# Substitutions in a minibinder against a PadR family regulator

The target was a PadR family transcriptional regulator from Burkholderiaceae.

Target sequence: MKRQFLGLLARVYVLQFALEVPATVAMLADMLLQYGFQVDIGTVRPLLRTLQMEGYLESVLRDGIGRVYQLTERGREELAASRQHIDELHRRLHAELPTPDTPREA

Starting binder sequence: SKEIRKEKDKILDKAFDRMEKVVDDAKKKGLLEKEETKFRVAKRMYKIAQEAIKEVIEVDPEAKKNADFAIEQLVAVIAFLLNR

Co-folded model of the target and the binder:
């Protein structure tokens, strides 16, 4: 089974996470598991490497902890643009396909 | 529990496979070139996402409290798949 979902969705969550706090691969993998992704460190590490190569993340090696990732300024800009795009798409979709069983409310 | 989590993962994996197939087919047909047809593809994927969330809630009723967040996650997936 493909894990393409990790490469697509996890980019936004990893950037959002690294905005809030510097994190190791293990911390990021745990957070993704908490949000329902089926991932492990071996799955997350290539994603972090890609984001780092694209200039969205940077890392430092910390004694006793390991490699810690944090968001660059370019990463903050990319996250903001991505979130705006996603939110706009969501509004358009929801307007045309509201949840069928959700009471509109009276 | 671990069994409930495994079932939820299976439901989401199935939904992602279906969305990926929709995008792949749409790409072959050139449907991602124009805004109108691209949004039509997005609507089909959104229906898949809504169905998946409903199935997740059936397996784990507590997930209903996170339904808005779960649908946001799936909309993010739709956005990324359509803009690759």
């Amino acid at each position: 089974m493909k894990r393409q979902f990790l490469g697509l969705l996890a980019r936004v969550y990893v950037l959002q996470f690294a905005l809030e706090v510097p994190a190791t691969v293990a911390m990021l993998a745990d957070m993704l598991l908490q949000y329902g992704f089926q991932v492990d460190i071996g799955t997350v590490r290539p994603l972090l490497r890609t984001l780092q190569m694209e200039g969205y993340l940077e890392s430092v090696l910390r004694d006793g902890i390991g490699r810690v990732y944090q968001l660059t300024e370019r990463g903050r800009e990319e996250l903001a643009a991505s979130r705006q795009h996603i939110d706009e798409l969501h509004r358009r979709l929801h307007a045309e396909l509201p949840t069928p069983d959700t009471p509109r409310e009276a | 529990s671990k069994e409930i989590r495994k079932e939820k993962d299976k439901i989401l994996d199935k939904a992602f496979d279906r969305m990926e197939k929709v995008v792949d087919d749409a790409k072959k047909k050139g449907l991602l070139e124009k805004e109108e047809t691209k949004f039509r593809v997005a609507k089909r994927m959104y229906k898949i996402a809504q169905e998946a969330i409903k199935e997740v809630i059936e397996v784990d009723p507590e997930a209903k409290k996170n339904a808005d967040f779960a649908i946001e996650q799936l909309v993010a997936v739709i956005a990324f798949l359509l803009n690759r």

All structures and effects on binding came from computation, and none was measured in an experiment.

## Variant 1: L12M+F39Y

Binder L12 had no stable contact with the target, while F39 lay against target L89, R92, L93 and E96. With L12M+F39Y, predicted affinity was essentially unchanged, and the starting design remained the incumbent. M12 found no partner either. Y39 kept the same neighbors and added a hydrogen bond to target E96, but the salt bridge from binder E35 to target R92 disappeared, possibly offsetting that gain.

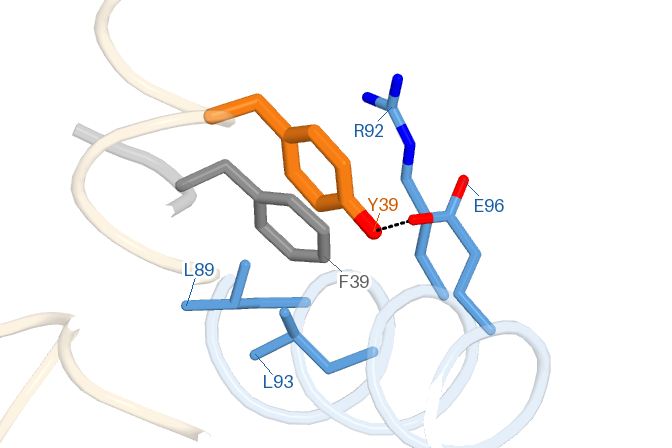
F39Y is shown with target L89, R92, L93 and E96, with the old side chain gray, the new one orange and target residues blue. In every panel, a dashed line is a polar contact in that particular model; a bond that most other predictions lack is treated as absent in the text.

## Variant 2: A42L+F80N+L81E

Binder A42 grazed target L89 and L93, F80 rested on target L8 and V12, and L81 had no consistent partner. Predicted affinity decreased sharply, and the variant was dropped. The complex could not be modelled reliably, so its new contacts were unknown. Placing polar asparagine beside a nonpolar patch was a plausible cause, though either accompanying substitution could have contributed.

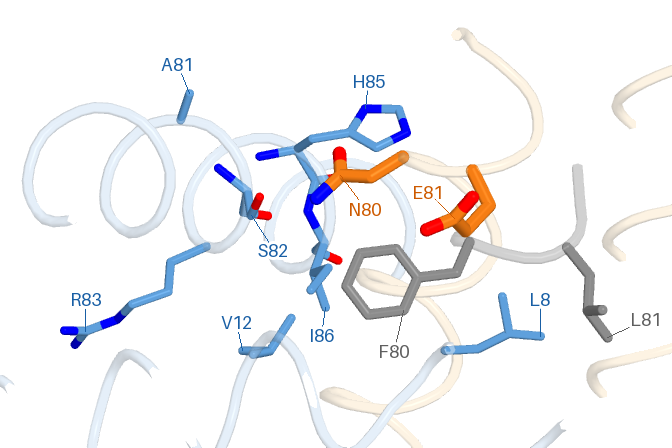
F80N and L81E are overlaid on the incumbent's pose near target L8, V12, S82 and I86.

## Variant 3: Y46L+E72N+Q73R

Binder Y46 contacted target L93 and L97, and E72 touched target H90. Binder Q73 lay against target L9 and hydrogen-bonded to Y13. Replacing all three brought a large decrease in predicted affinity, so the incumbent stayed. No dependable binding geometry emerged. Arginine may have been too long for the site glutamine occupied, but its effect could not be separated from the others.

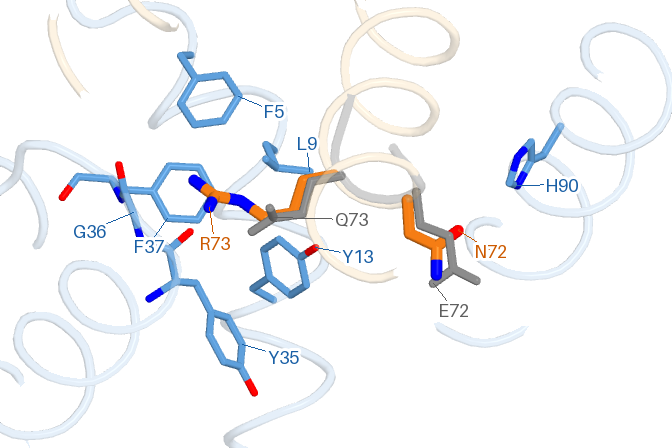
Q73R and E72N are superimposed on the incumbent's pose beside target L9, Y13, Y35 and H90.

## Variant 4: F69L+Q73N+L81Q

In the binder's third helix, F69 touched target Y13 and Y35, Q73 engaged target L9 and Y13, and L81 lacked a regular contact. Predicted affinity held about level, and the substitutions were not kept. L69 reached only target Y35, whereas N73 touched target L9 and Y13 and preserved the hydrogen bond, suggesting that a shorter amide could serve here. Binder Q81 met target F5, and binder E35 lost its salt bridge to target R92.

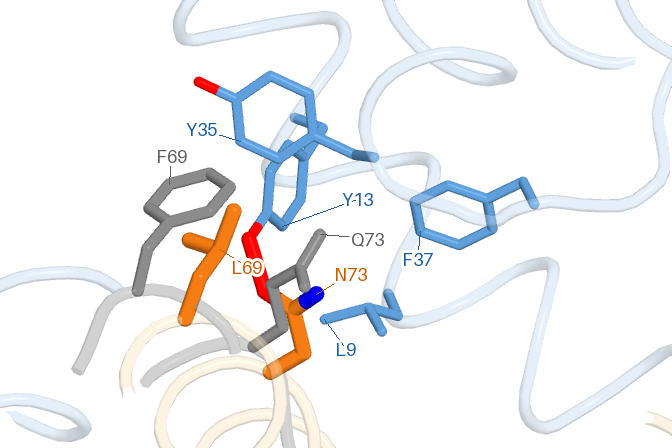
Q73N and F69L appear with target L9, Y13, Y35 and F37.

## Variant 5: A42V+A76L

Two binder alanines were enlarged: A42, at the edge of target L89 and L93, and A76, which sat against target I86. Predicted affinity decreased greatly, leaving the incumbent in place. The binder's position was too uncertain to assign contacts. Alanine lets helices approach closely, so one or both larger side chains may have lacked room.

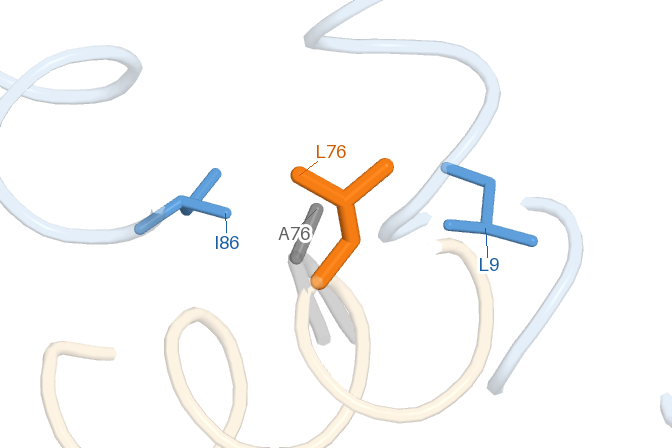
A76L is drawn beside target L9 and I86.

## Variant 6: D9Y+V75N+A76G

Binder D9 had no lasting target contact, V75 lay against target L89 and H90, and A76 met target I86. The variant was discarded after a steep decrease in predicted affinity, and it yielded no trustworthy structure of the complex. Asparagine may have been too polar beside target L89, while glycine may have removed packing and loosened the helix. The part played by D9Y was unknown.

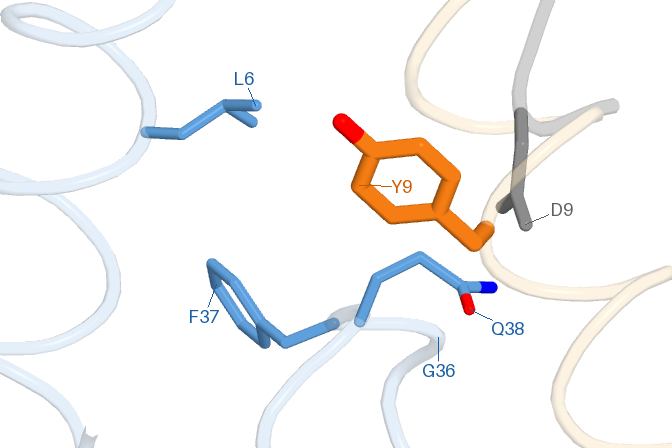
D9Y is shown near target L6, G36, F37 and Q38.

## Variant 7: F16K+F80A

These substitutions removed two binder rings, F16 from against target F5 and F80 from against target L8 and V12. A large decrease in predicted affinity followed, and the incumbent stood. New contacts could not be established. Lysine brought charge to a nonpolar site and alanine offered much less surface, so lost hydrophobic packing at either position was a reasonable explanation.

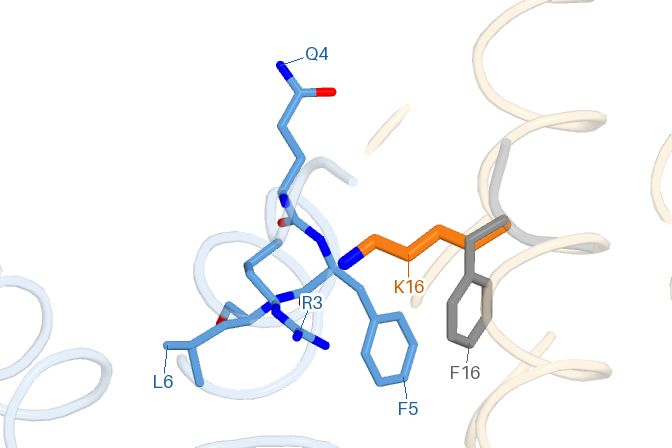
F16K is placed on the incumbent's pose with target R3, Q4, F5 and L6.

## Variant 8: D13Q+E20D+V75N

Binder D13 touched target M1, while E20 formed a salt bridge with target K2 and a hydrogen bond with Q4. Binder V75 adjoined target L89 and H90. Predicted affinity decreased markedly, and nothing was carried forward. The binding arrangement was unresolved. V75N was shared with variant 6, which cast suspicion on a polar residue there, although shortening E20 could also have mattered.

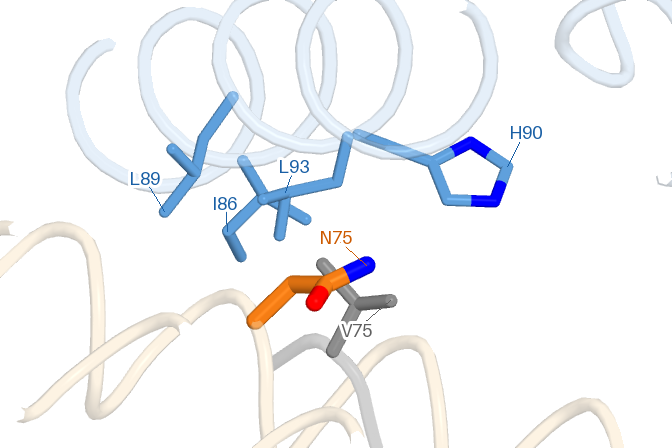
V75N appears among target I86, L89, H90 and L93.

## Variant 9: K43G+E72F

Binder K43 ran along target L93 and L97 and paired its charge with target E96, and binder E72 contacted target H90. Together, the substitutions decreased predicted affinity greatly and were rejected. Without a credible model of the complex, the cause remained tentative. Glycine could not form the salt bridge and may have destabilized the second helix, while phenylalanine may have fitted poorly near target H90.

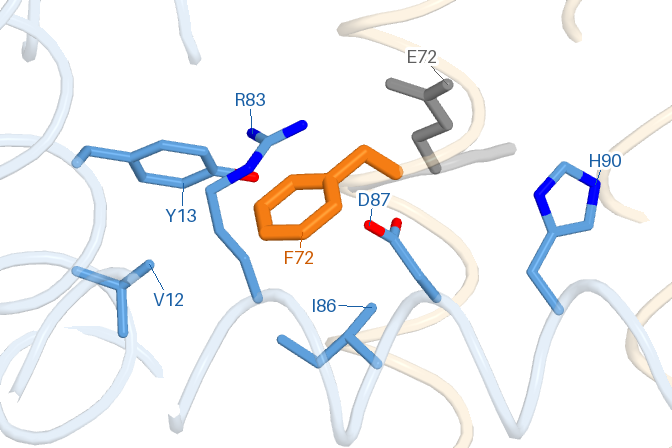
E72F is drawn with target V12, Y13, I86 and H90.

## Variant 10: E35I+K43R+L81H

Binder E35 and K43 made salt bridges to target R92 and E96, respectively, whereas L81 had no persistent partner. The incumbent was retained because predicted affinity decreased strongly. The variant could not be placed on the target with certainty. Isoleucine ruled out the R92 bridge, but variants 1 and 4 had lost it with little net effect, so the known contacts did not explain a decrease this large.

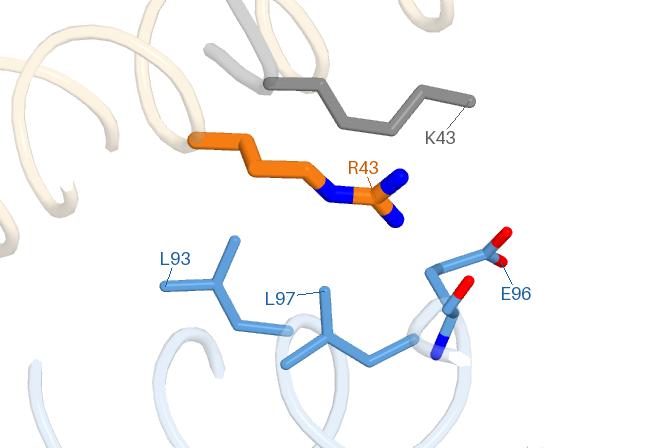
K43R is shown beside target L93, E96 and L97.

## Variant 11: D13I+E20T

Two acidic residues in the binder's first helix were replaced: D13, next to target M1, and E20, which bonded to target K2 and Q4. Predicted affinity decreased, and the pair was set aside. No reliable contacts could be read from the model. Removing negative charge may have weakened attraction to the target's basic amino terminus.

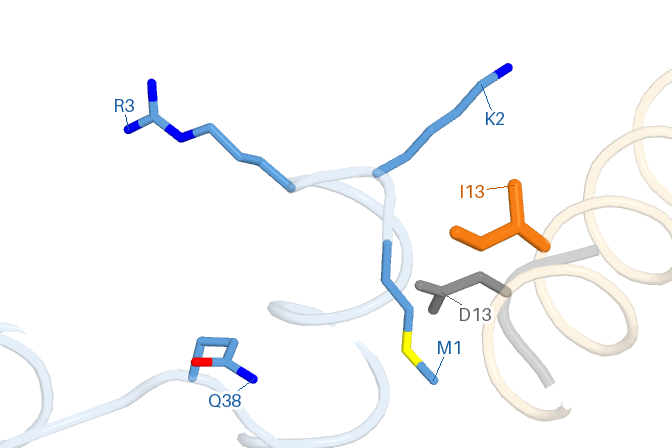
D13I appears with target M1, K2, R3 and Q38.

## Variant 12: F69L+L74A+R84Q

Binder F69 lay against target Y13 and Y35, while neither L74 in the third helix nor the terminal R84 consistently touched the target. Predicted affinity increased, and this variant became the incumbent. L69 retained only the contact with target Y35, and A74 and Q84 gained none, so the contacts did not account for the increase. F69L had also appeared in the neutral variant 4 and could not be given the credit alone.

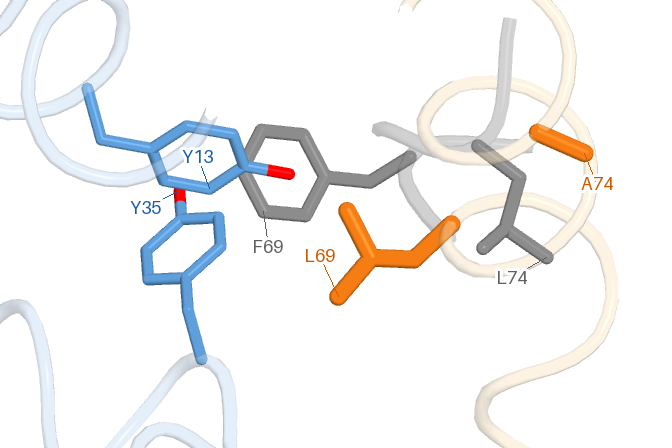
F69L and L74A are shown with target Y13 and Y35.

## Variant 13: K27R+F80L

In the new incumbent, K27 of the first helix had no stable target partner, and F80 rested only on target L8. Predicted affinity increased greatly, and both substitutions were carried forward with those of variant 12.

R27 remained out of contact, but L80 nestled among target L8, V12, S82 and I86, spanning two helices. A branched side chain probably fitted this groove better than a flat ring, although F80L was not tested alone. Elsewhere, binder A42 and V75 gained packing against target L89 and L93, respectively, and binder Q73 added a hydrogen bond to the backbone of target Y35. Binder K43 lost its packing against target L93 and L97, and binder K47 also left L97.

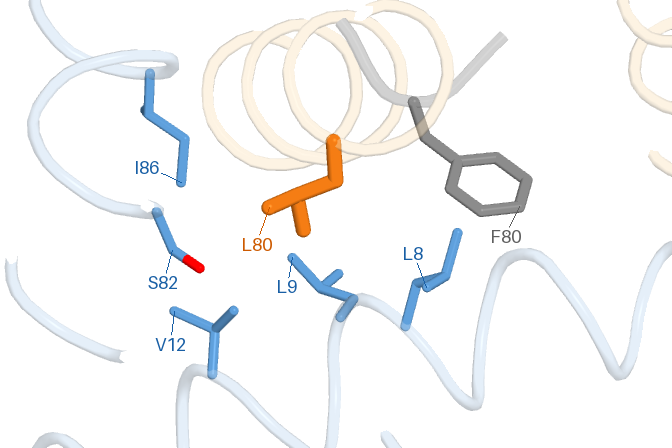
F80L is drawn among target L8, L9, V12, S82 and I86.

## Variant 14: Y46W+Q50K

Binder Y46 covered target L93 and L97, while Q50 no longer made its original hydrogen bond to the backbone of target L97. Predicted affinity scarcely moved, so the incumbent was kept. W46 touched only target L93, and K50 found no partner. Binder D17 gained a salt bridge to target K2, and binder L80 reached target L9. However, binder F16, A42 and L81 lost contact with target K2, L89 and F5, respectively. These gains and losses may have balanced.

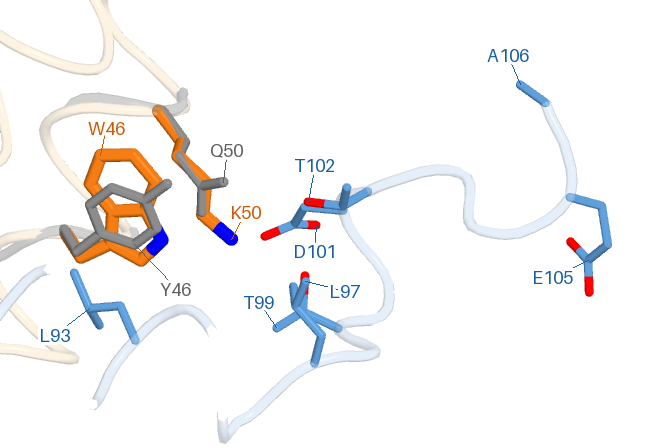
Y46W and Q50K appear near target L93, L97, T99 and D101.

## Variant 15: Q50R+Q73A

Binder Q50 lacked a regular contact, whereas Q73 lay against target L9 and hydrogen-bonded to both target Y13 and the backbone of Y35. The result was a large decrease in predicted affinity, and neither substitution was adopted. R50 reached target T99 and P100, but A73 only brushed target L9, and binder L69 separated from target Y35. Losing the amide's hydrogen bonds was the likely cause, consistent with the tolerance of asparagine in variant 4.

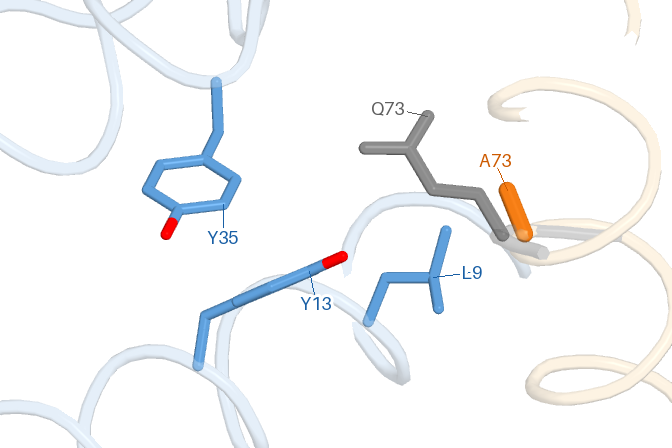
Q73A is shown with target L9, Y13 and Y35.

## Variant 16: D13H+L69D+V75S

In the incumbent, D13 formed a salt bridge with target K2, L69 touched target Y35, and V75 sat among target L89, H90 and L93. Predicted affinity decreased steeply, and the incumbent remained.

The binder shifted on the target. H13 merely skimmed target M1, D69 had no stable partner, and S75 touched and hydrogen-bonded to target H90 but lost both leucines. Binder K43 and E72 regained target L97 and H90, respectively, while binder Q73, A79 and L80 lost their respective links to the target's Y35 backbone, H85 and S82. The new contacts probably could not make up for the lost nonpolar packing and salt bridge.

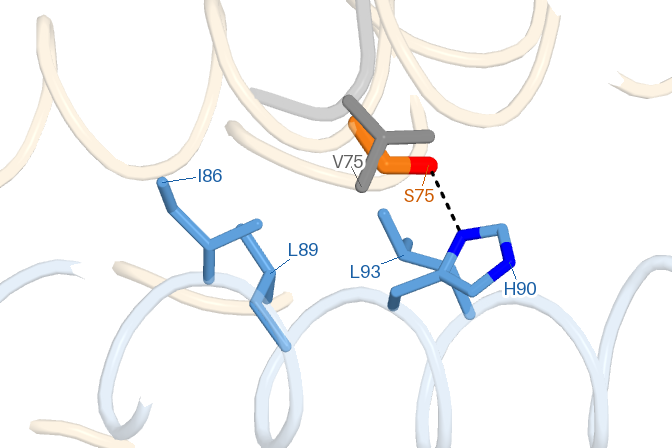
V75S is drawn beside target I86, L89, H90 and L93.

## The final design: K27R+F69L+L74A+F80L+R84Q

Variant 13 was the best design overall, with a confidently modelled interface and a large increase in predicted affinity over the start.

Final binder sequence: SKEIRKEKDKILDKAFDRMEKVVDDARKKGLLEKEETKFRVAKRMYKIAQEAIKEVIEVDPEAKKNADLAIEQAVAVIALLLNQ

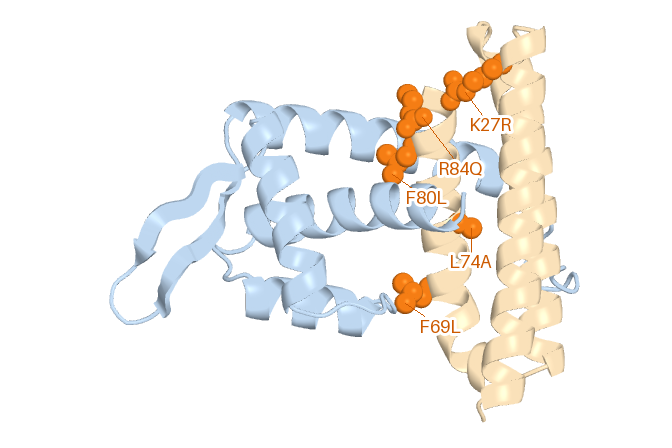
The whole final complex is shown with the target pale blue, the binder pale orange and the side chains that differ from the start as orange spheres.

## What this target wanted from a binder

The predictions favored a mostly nonpolar face on the binder's third helix. Leucine at position 80 fitted among target L8, V12, S82 and I86, valine at 75 met target L89, H90 and L93, and alanine at 76 lay close against target I86. Leucine at 69 sufficed to contact target Y35. Position 73 appeared to need an amide that could hydrogen-bond to target Y13, with glutamine also reaching the backbone of target Y35 in the final model.

On the flanking helices, the favored design placed aromatic F16 against target F5, and aromatic F39 and Y46 around target L93. Variants carrying tyrosine at 39 or tryptophan at 46 brought no predicted advantage. Complementary charges completed the interface, with binder D13 pairing with target K2 and binder K43 with target E96.

The predictions disfavored variants with polar residues at binder position 75, leucine or glycine at 76, asparagine or alanine at 80, and arginine or alanine at 73. They also disfavored variants that enlarged A42, put charge at 16 or 69, or replaced D13 or K43. Because every substitution came with others, these preferences were inferences, best supported at positions 73, 75 and 80, where several variants and the modelled contacts agreed.